# Design review: a minibinder against 2,4-dihydroxyhept-2-ene-1,7-dioic acid aldolase

Target, bacterial 2,4-dihydroxyhept-2-ene-1,7-dioic acid aldolase: MPVSQARVPTAEASRYLKQLCRHWSHKFPVEESGDKGRVPFGEDRICTFEASPDALVMQVATPDPAGLTRLENVVSDHLLRFAFRENLGDITWSRAA

Starting minibinder: DLSPAENALFDRLFDDVFERLRKAGYDDLAPDYLDEFERLFMEVYPEEGEIYLRIMRARRARQ

Computed backbone of the complex, before any changes:
């Protein structure tokens, strides 16, 4: 299954993780535990978060490469809105070779 | 540049505007969902929405 990952340097990773998980928990069966979150937008459309003191690591997975691009954009756009108070810069997604 | 009280205010306003979008049935995964979020934010909270959009526009202009 195609996977894409982004590492976003920030001291606020835990707060963004909680905000993103709370936002999507109203529609999807989100799992949040400690510094980790998992948002299943569908059976084969998964986003995960892992917060550390210096970064938020985000991962999206889906079988369809065009769908992977849509998930990257959805997740980036939501994070940038919640993080409007700081300049996160460009979010770069990397796919496994 | 935002105080802790101002940060807490914006968190509550974000929650309220997102709740309004949910009650209106907007698709969270639609390409224009966050454009609708910004439009509704400006409608319901025009002073705070303007602050938010000014910050977001400044960041977009640097990209």
């Amino acid at each position: 299954m195609p996977v894409s990952q982004a590492r976003v340097p920030t001291a606020e990773a835990s707060r963004y993780l909680k905000q993103l998980c709370r936002h999507w928990s109203h529609k999807f069966p989100v799992e949040e535990s400690g510094d980790k979150g998992r948002v299943p937008f569908g059976e084969d459309r998964i986003c995960t978060f892992e917060a550390s003191p210096d970064a938020l690591v985000m991962q999206v997975a889906t079988p369809d490469p065009a769908g992977l691009t849509r998930l990257e954009n959805v997740v980036s756009d939501h994070l940038l809105r919640f993080a409007f108070r700081e300049n996160l810069g460009d979010i770069t997604w990397s796919r496994a070779a | 540049d935002l105080s802790p009280a101002e940060n807490a205010l914006f968190d509550r306003l974000f929650d309220d505007v997102f709740e309004r979008l949910r009650k209106a049935g907007y698709d969270d995964l639609a390409p224009d969902y966050l454009d609708e979020f910004e439009r509704l934010f400006m409608e319901v909270y025009p002073e705070e929405g303007e602050i938010y959009l000014r910050i977001m526009r400044a960041r977009r202009a640097r990209q």

All structures here were computed, so every effect on binding is a prediction rather than a measurement.

## The binder's N-terminus and first two helices

The first candidate, D11P, was predicted to weaken binding greatly, so the starting design remained the parent, the best design so far. In the binder's first helix, Asp11 had formed salt bridges with target Arg15 and Arg85 and a hydrogen bond with target Gln19. The candidate could not be placed reliably on the target. Proline removes the charge and tends to disrupt helices, and either effect may have contributed.

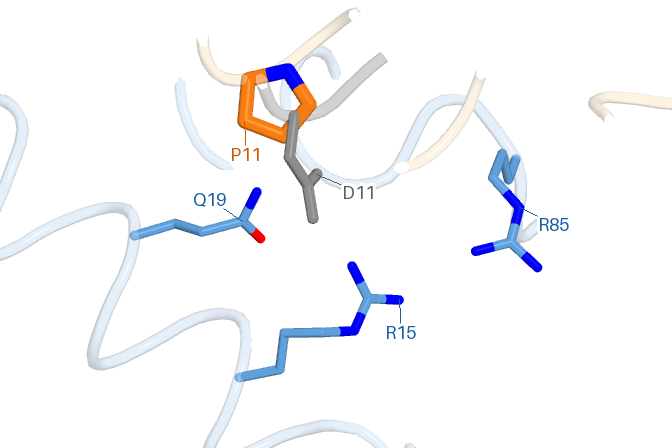
D11P is shown with the old side chain in gray, the new one in orange, and target Arg15, Gln19 and Arg85 in blue. In every panel, a dashed line is a polar contact in that particular model; a bond that most other predictions lack is treated as absent in the text.

With L2I and F37Q, computed binding went down. Binder Leu2, in the N-terminal loop, had rested against target Phe84 and Arg85, while Phe37 in the second helix only grazed target Arg81. No dependable pose emerged, so the altered branching at position 2 and the lost aromatic ring at 37 both remained possible causes.

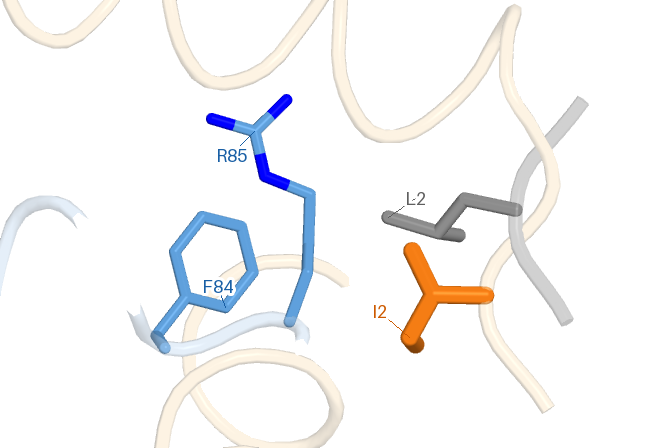
L2I is overlaid on the parent's pose beside target Phe84 and Arg85.

Combining L34R and F37S made the modelled interaction much weaker. Leu34, in the binder's second helix, had lain against target Asp77, His78 and Arg81. An arginine there might be repelled by that Arg81, but the candidate's placement was uncertain, and shrinking binder Phe37 to serine could also have mattered.

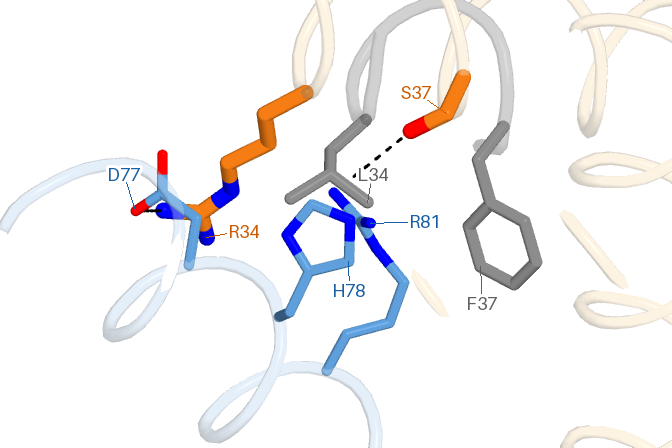
L34R and F37S appear with target Asp77, His78 and Arg81.

Y33T and E38Q together were predicted to diminish binding. In the parent's second helix, Tyr33 touched target His23 and His78, and Glu38 formed a salt bridge with target Arg81. The substitutions removed a broad ring and a complementary charge at once, leaving no trustworthy model of the new contacts.

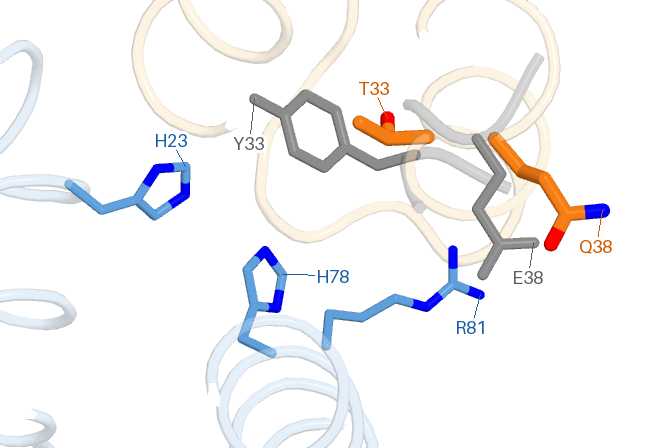
Y33T and E38Q are drawn with target His23, His78 and Arg81.

Computed binding fell with D11E and R22S, both in the first helix. The longer binder Glu11 paired with target Arg15 and Arg22, giving up the bridge to Arg85 and the hydrogen bond to Gln19. The binder's own Arg22 had leaned on target His26, whereas serine merely brushed target Lys27. A new salt bridge from binder Asp28 to that lysine apparently did not compensate.

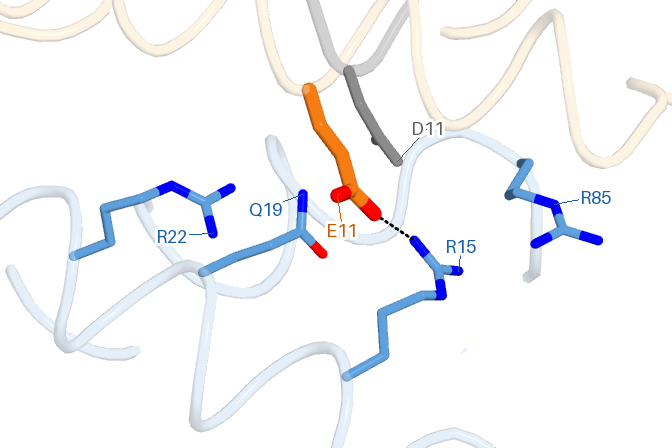
D11E is shown among target Arg15, Gln19, Arg22 and Arg85.

The candidate carrying D11Y and Q63Y was predicted to bind far more weakly. Tyrosine could not replace the salt bridges of binder Asp11, while the binder's C-terminal Gln63 had only skimmed target Gly89 and Asp90. That made position 11 the likelier cause, though neither substitution was isolated and the complex could not be modelled with confidence.

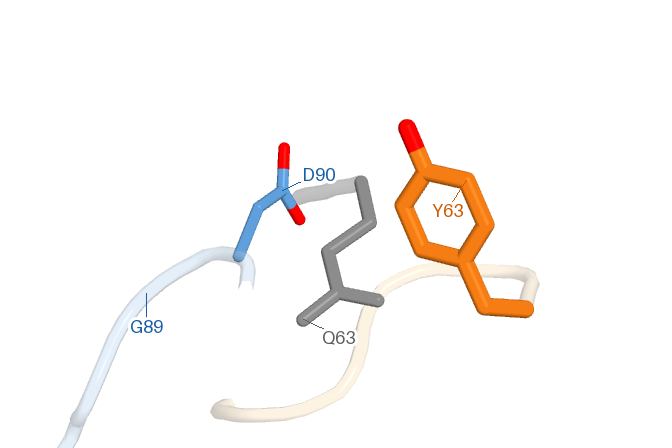
Q63Y is superimposed on the parent's pose near target Gly89 and Asp90.

On its own, F18M weakened the modelled interaction. Phe18, in the binder's first helix, had nestled against target His23 and Phe82. A flat, rigid ring probably suited those aromatic neighbours better than flexible methionine, although no reliable pose was available to show it. The starting design was still the parent.

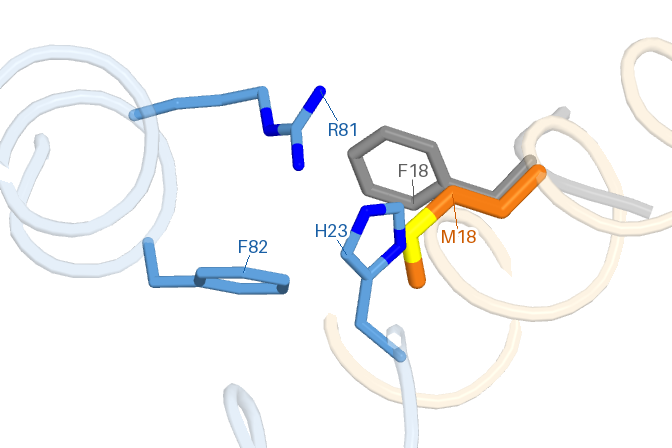
F18M appears beside target His23, Arg81 and Phe82.

## Around the target's arginines and His78

E38D with Y52F was predicted to strengthen binding, and this candidate became the parent. The shorter binder Asp38 kept the salt bridge to target Arg81. In the third helix, Phe52 retained the contact with target Phe84 and also reached Arg81, as did binder Met56. Dropping the tyrosine hydroxyl may have allowed closer nonpolar packing, but the gain belonged to the pair.

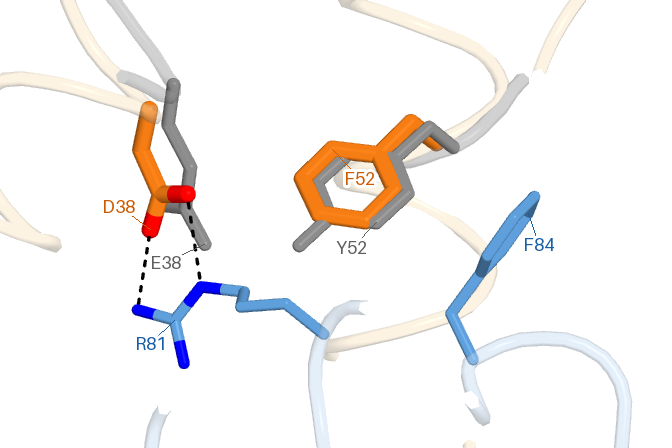
E38D and Y52F are shown with target Arg81 and Phe84.

The modelled interaction got weaker with D11Q and M56D. Neutral Gln11 lost the binder's salt bridges to target Arg15 and Arg85. Binder Met56 had covered target Arg81 and Phe84, whereas aspartate made no lasting contact. A short, charged side chain seemed a poor substitute for that nonpolar surface.

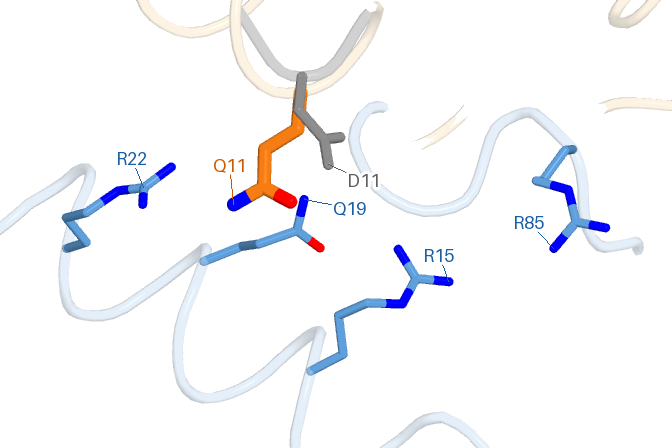
D11Q is drawn with target Arg15, Gln19, Arg22 and Arg85.

N7D and R60Y left computed binding about the same and were not carried forward. In the first helix, Asp7 traded a hydrogen bond to target Arg85 for salt bridges with Arg15 and Arg85. In the third, Tyr60 removed a positive charge near target Arg81, touched target Leu80 and hydrogen-bonded to the backbone of target Leu88. These favorable-looking contacts did not explain the lack of improvement.

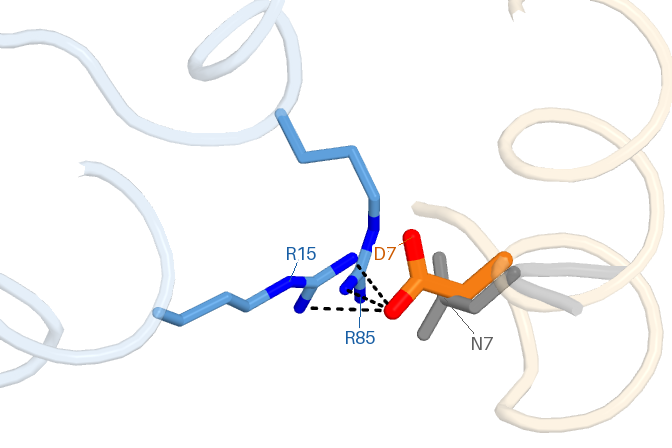
N7D appears with target Arg15 and Arg85.

Predicted binding hardly moved with D15E and L34S, so the parent stayed. Binder Glu15 lost the salt bridge to target Arg22. Binder Ser34 gave up leucine's contacts with target His78 and Arg81 but hydrogen-bonded to Asp77. Meanwhile, binder Phe18 and Phe37 settled against target His78 and Arg81, respectively, perhaps offsetting the losses.

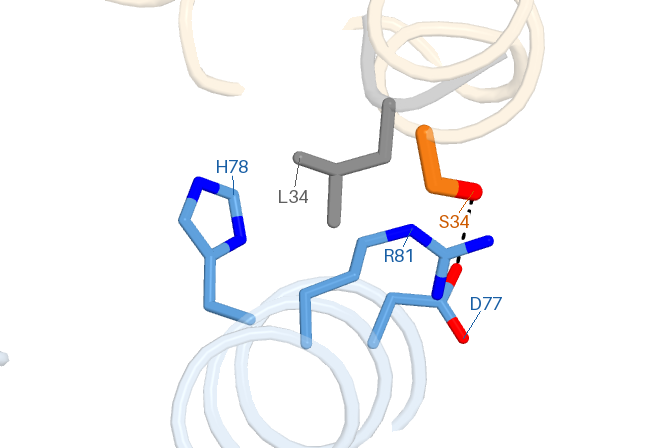
L34S is shown beside target Asp77, His78 and Arg81.

The single substitution Y33R was predicted to diminish binding. Binder Tyr33 had rested on target His78, and arginine hydrogen-bonded to it instead. Bringing a long, positively charged side chain to an already basic surface may have cost more than that bond returned.

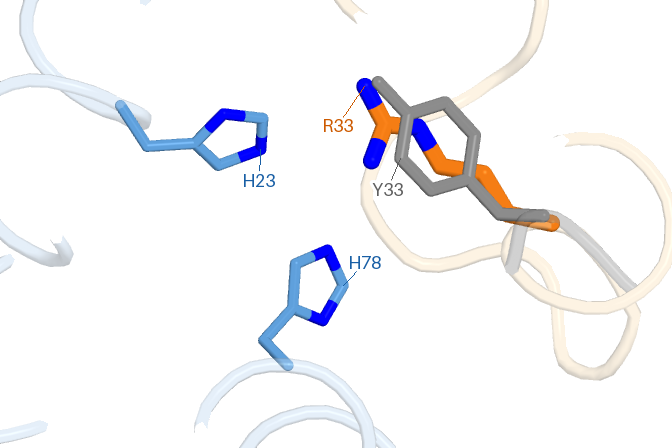
Y33R is drawn with target His23 and His78.

Pairing D11Q with Y33S left the modelled interaction essentially unchanged, and neither was kept. Binder Gln11 lay against target Gln19 and Arg22 without salt bridges, and binder Ser33 had no steady partner. New contacts, including binder Phe37 with target Arg81 and binder Met56 with target Leu80, may have compensated. Neither the charge at 11 nor the ring at 33 appeared indispensable.

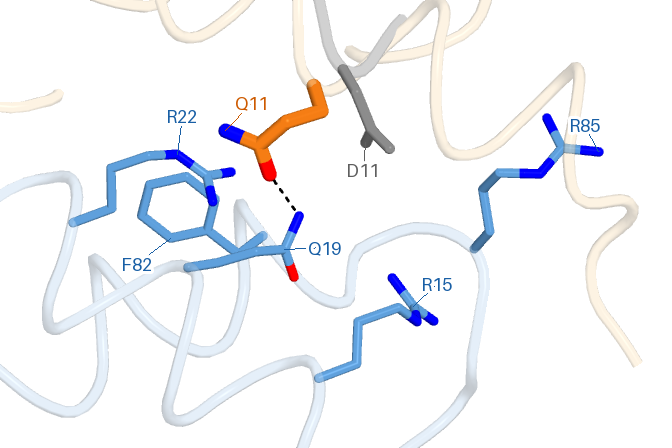
D11Q appears among target Arg15, Gln19, Arg22, Phe82 and Arg85.

## The target's Phe84 loop

I55H was predicted to boost binding greatly, and the candidate became the parent. Like isoleucine before it, histidine in the binder's third helix sat against target Phe84. Nearby, binder Met56 shifted from target Phe84 to Leu80, and binder Arg59 gained a hydrogen bond to the backbone of target Leu88. The polar ring may have fitted this loop better, though the contacts only partly explained so large a gain.

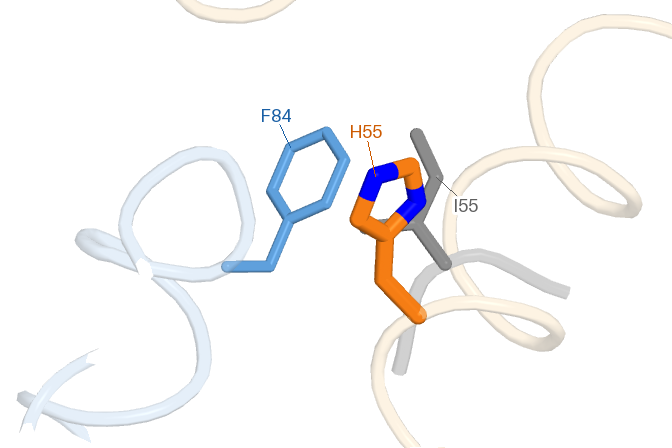
I55H is shown next to target Phe84.

Computed binding dropped sharply with F10K. Phe10, in the binder's first helix, had pressed against target Phe84. Lysine lost that contact and lay alongside target Arg85, bringing two positive charges together. The loss of aromatic packing and the added repulsion probably both contributed.

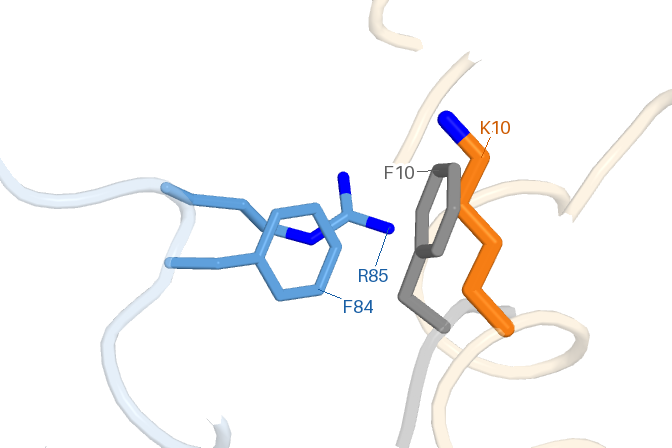
F10K is drawn with target Phe84 and Arg85.

With L2F and R59N, the modelled interaction got stronger, and both passed into the new parent. Binder Leu2 had by then touched only target Arg85, while the larger phenylalanine also reached Phe84. Binder Arg59 had engaged target Leu80, Asp90 and the backbone of Leu88 and Gly89. Asparagine instead hydrogen-bonded to the backbone of target Phe84 and Glu86 and touched Asn87. Binder Met56 also returned to target Phe84, suggesting that the pair enclosed that ring more fully.

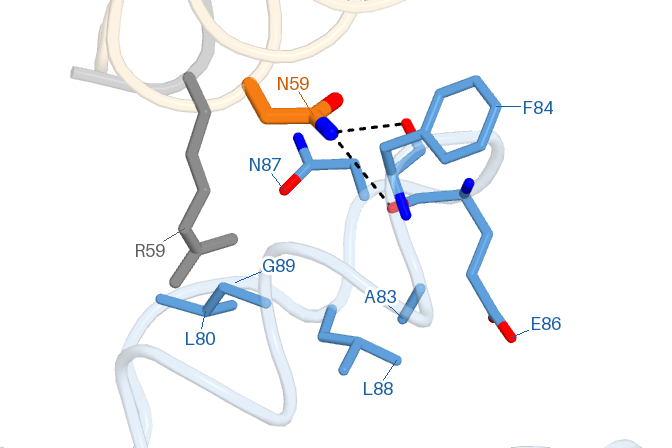
R59N appears with target Leu80, Ala83, Phe84, Glu86, Asn87, Leu88 and Gly89.

## The patches at target Trp24 and Leu80

F14M and D28E were predicted to weaken binding. In the binder's first helix, Met14 kept phenylalanine's contacts with target Arg81, Phe82 and Phe84. In the following loop, Asp28 had hydrogen-bonded to target His23, Trp24 and His78, but glutamate made only glancing contacts. Its extra carbon probably pushed the carboxylate out of position, although losing the ring at 14 may also have counted.

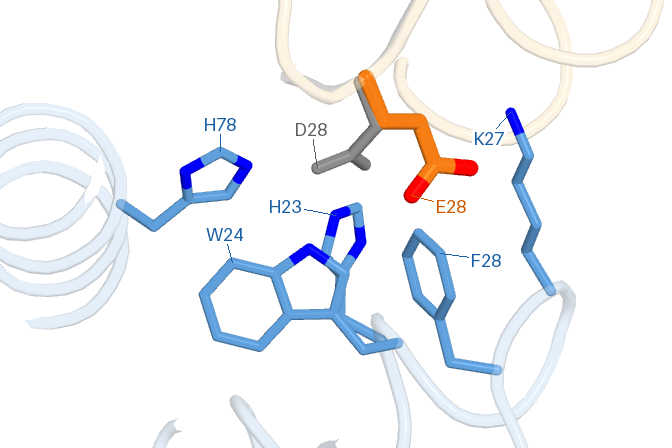
D28E is shown among target His23, Trp24, Lys27, Phe28 and His78.

Computed binding went down with D11Q and M56W. Binder Gln11 lost the salt bridge to target Arg15 and the hydrogen bond to Gln19. Binder Trp56 still met target Arg81 and Phe84 but no longer Leu80, and binder Asn59 lost its bond to the backbone of target Glu86. Because D11Q had been tolerated in one earlier pairing, tryptophan's bulk was a plausible but unproven cause.

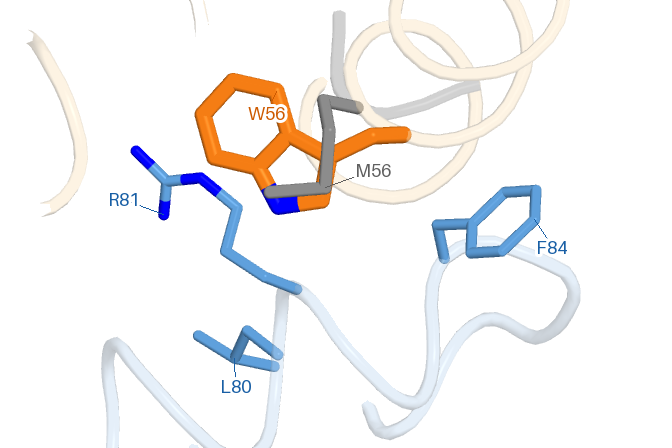
M56W is drawn beside target Leu80, Arg81 and Phe84.

## The interface as a whole

The best design carried L2F, E38D, Y52F, I55H and R59N. Its interface was modelled with confidence, and it was predicted to bind far more strongly than the starting design.

Final minibinder: DFSPAENALFDRLFDDVFERLRKAGYDDLAPDYLDEFDRLFMEVYPEEGEIFLRHMRANRARQ

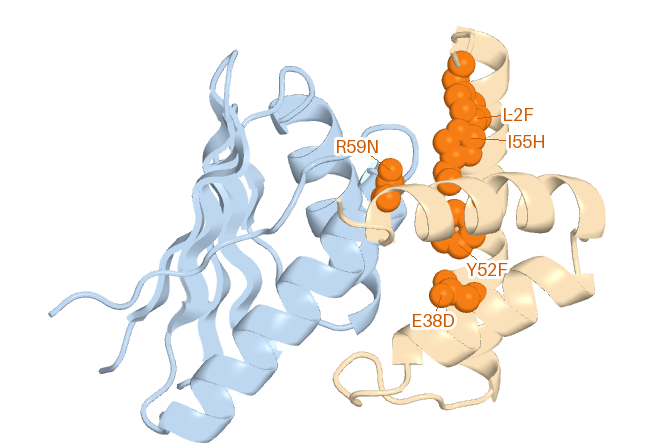
The whole final complex shows the target in pale blue and the binder in pale orange, with side chains that differ from the start as orange spheres.

The predictions favor a binder that surrounds target Phe84 with rings and nonpolar side chains, here Phe2, Phe10, Phe14, Phe52, His55 and Met56. The clearest evidence is for Phe10 and His55, whose positions were each changed alone with large computed effects. Binder Asn59 adds hydrogen bonds to the same target loop, though its benefit was seen only together with Phe2.

Along the target's helices, the models favor an aromatic residue at binder position 18 against target His23 and Phe82. They also support keeping a short acid at 28 for target His23, Trp24 and His78, and an acid at 38 facing target Arg81. Aspartate remains the safest choice at binder position 11, near target Arg15 and Gln19. Glutamine there, and serine at 33 or 34, were tolerated in particular pairs.

The predictions argue most directly against proline at binder position 11, positive charge at 10 or 33, and methionine at 18. Paired substitutions also cast doubt on tyrosine at 11, glutamate at 28, arginine at 34, small or polar residues at 37, and aspartate or tryptophan at 56. Extra salt bridges did not reliably raise computed binding, whereas every predicted gain included a change beside target Phe84.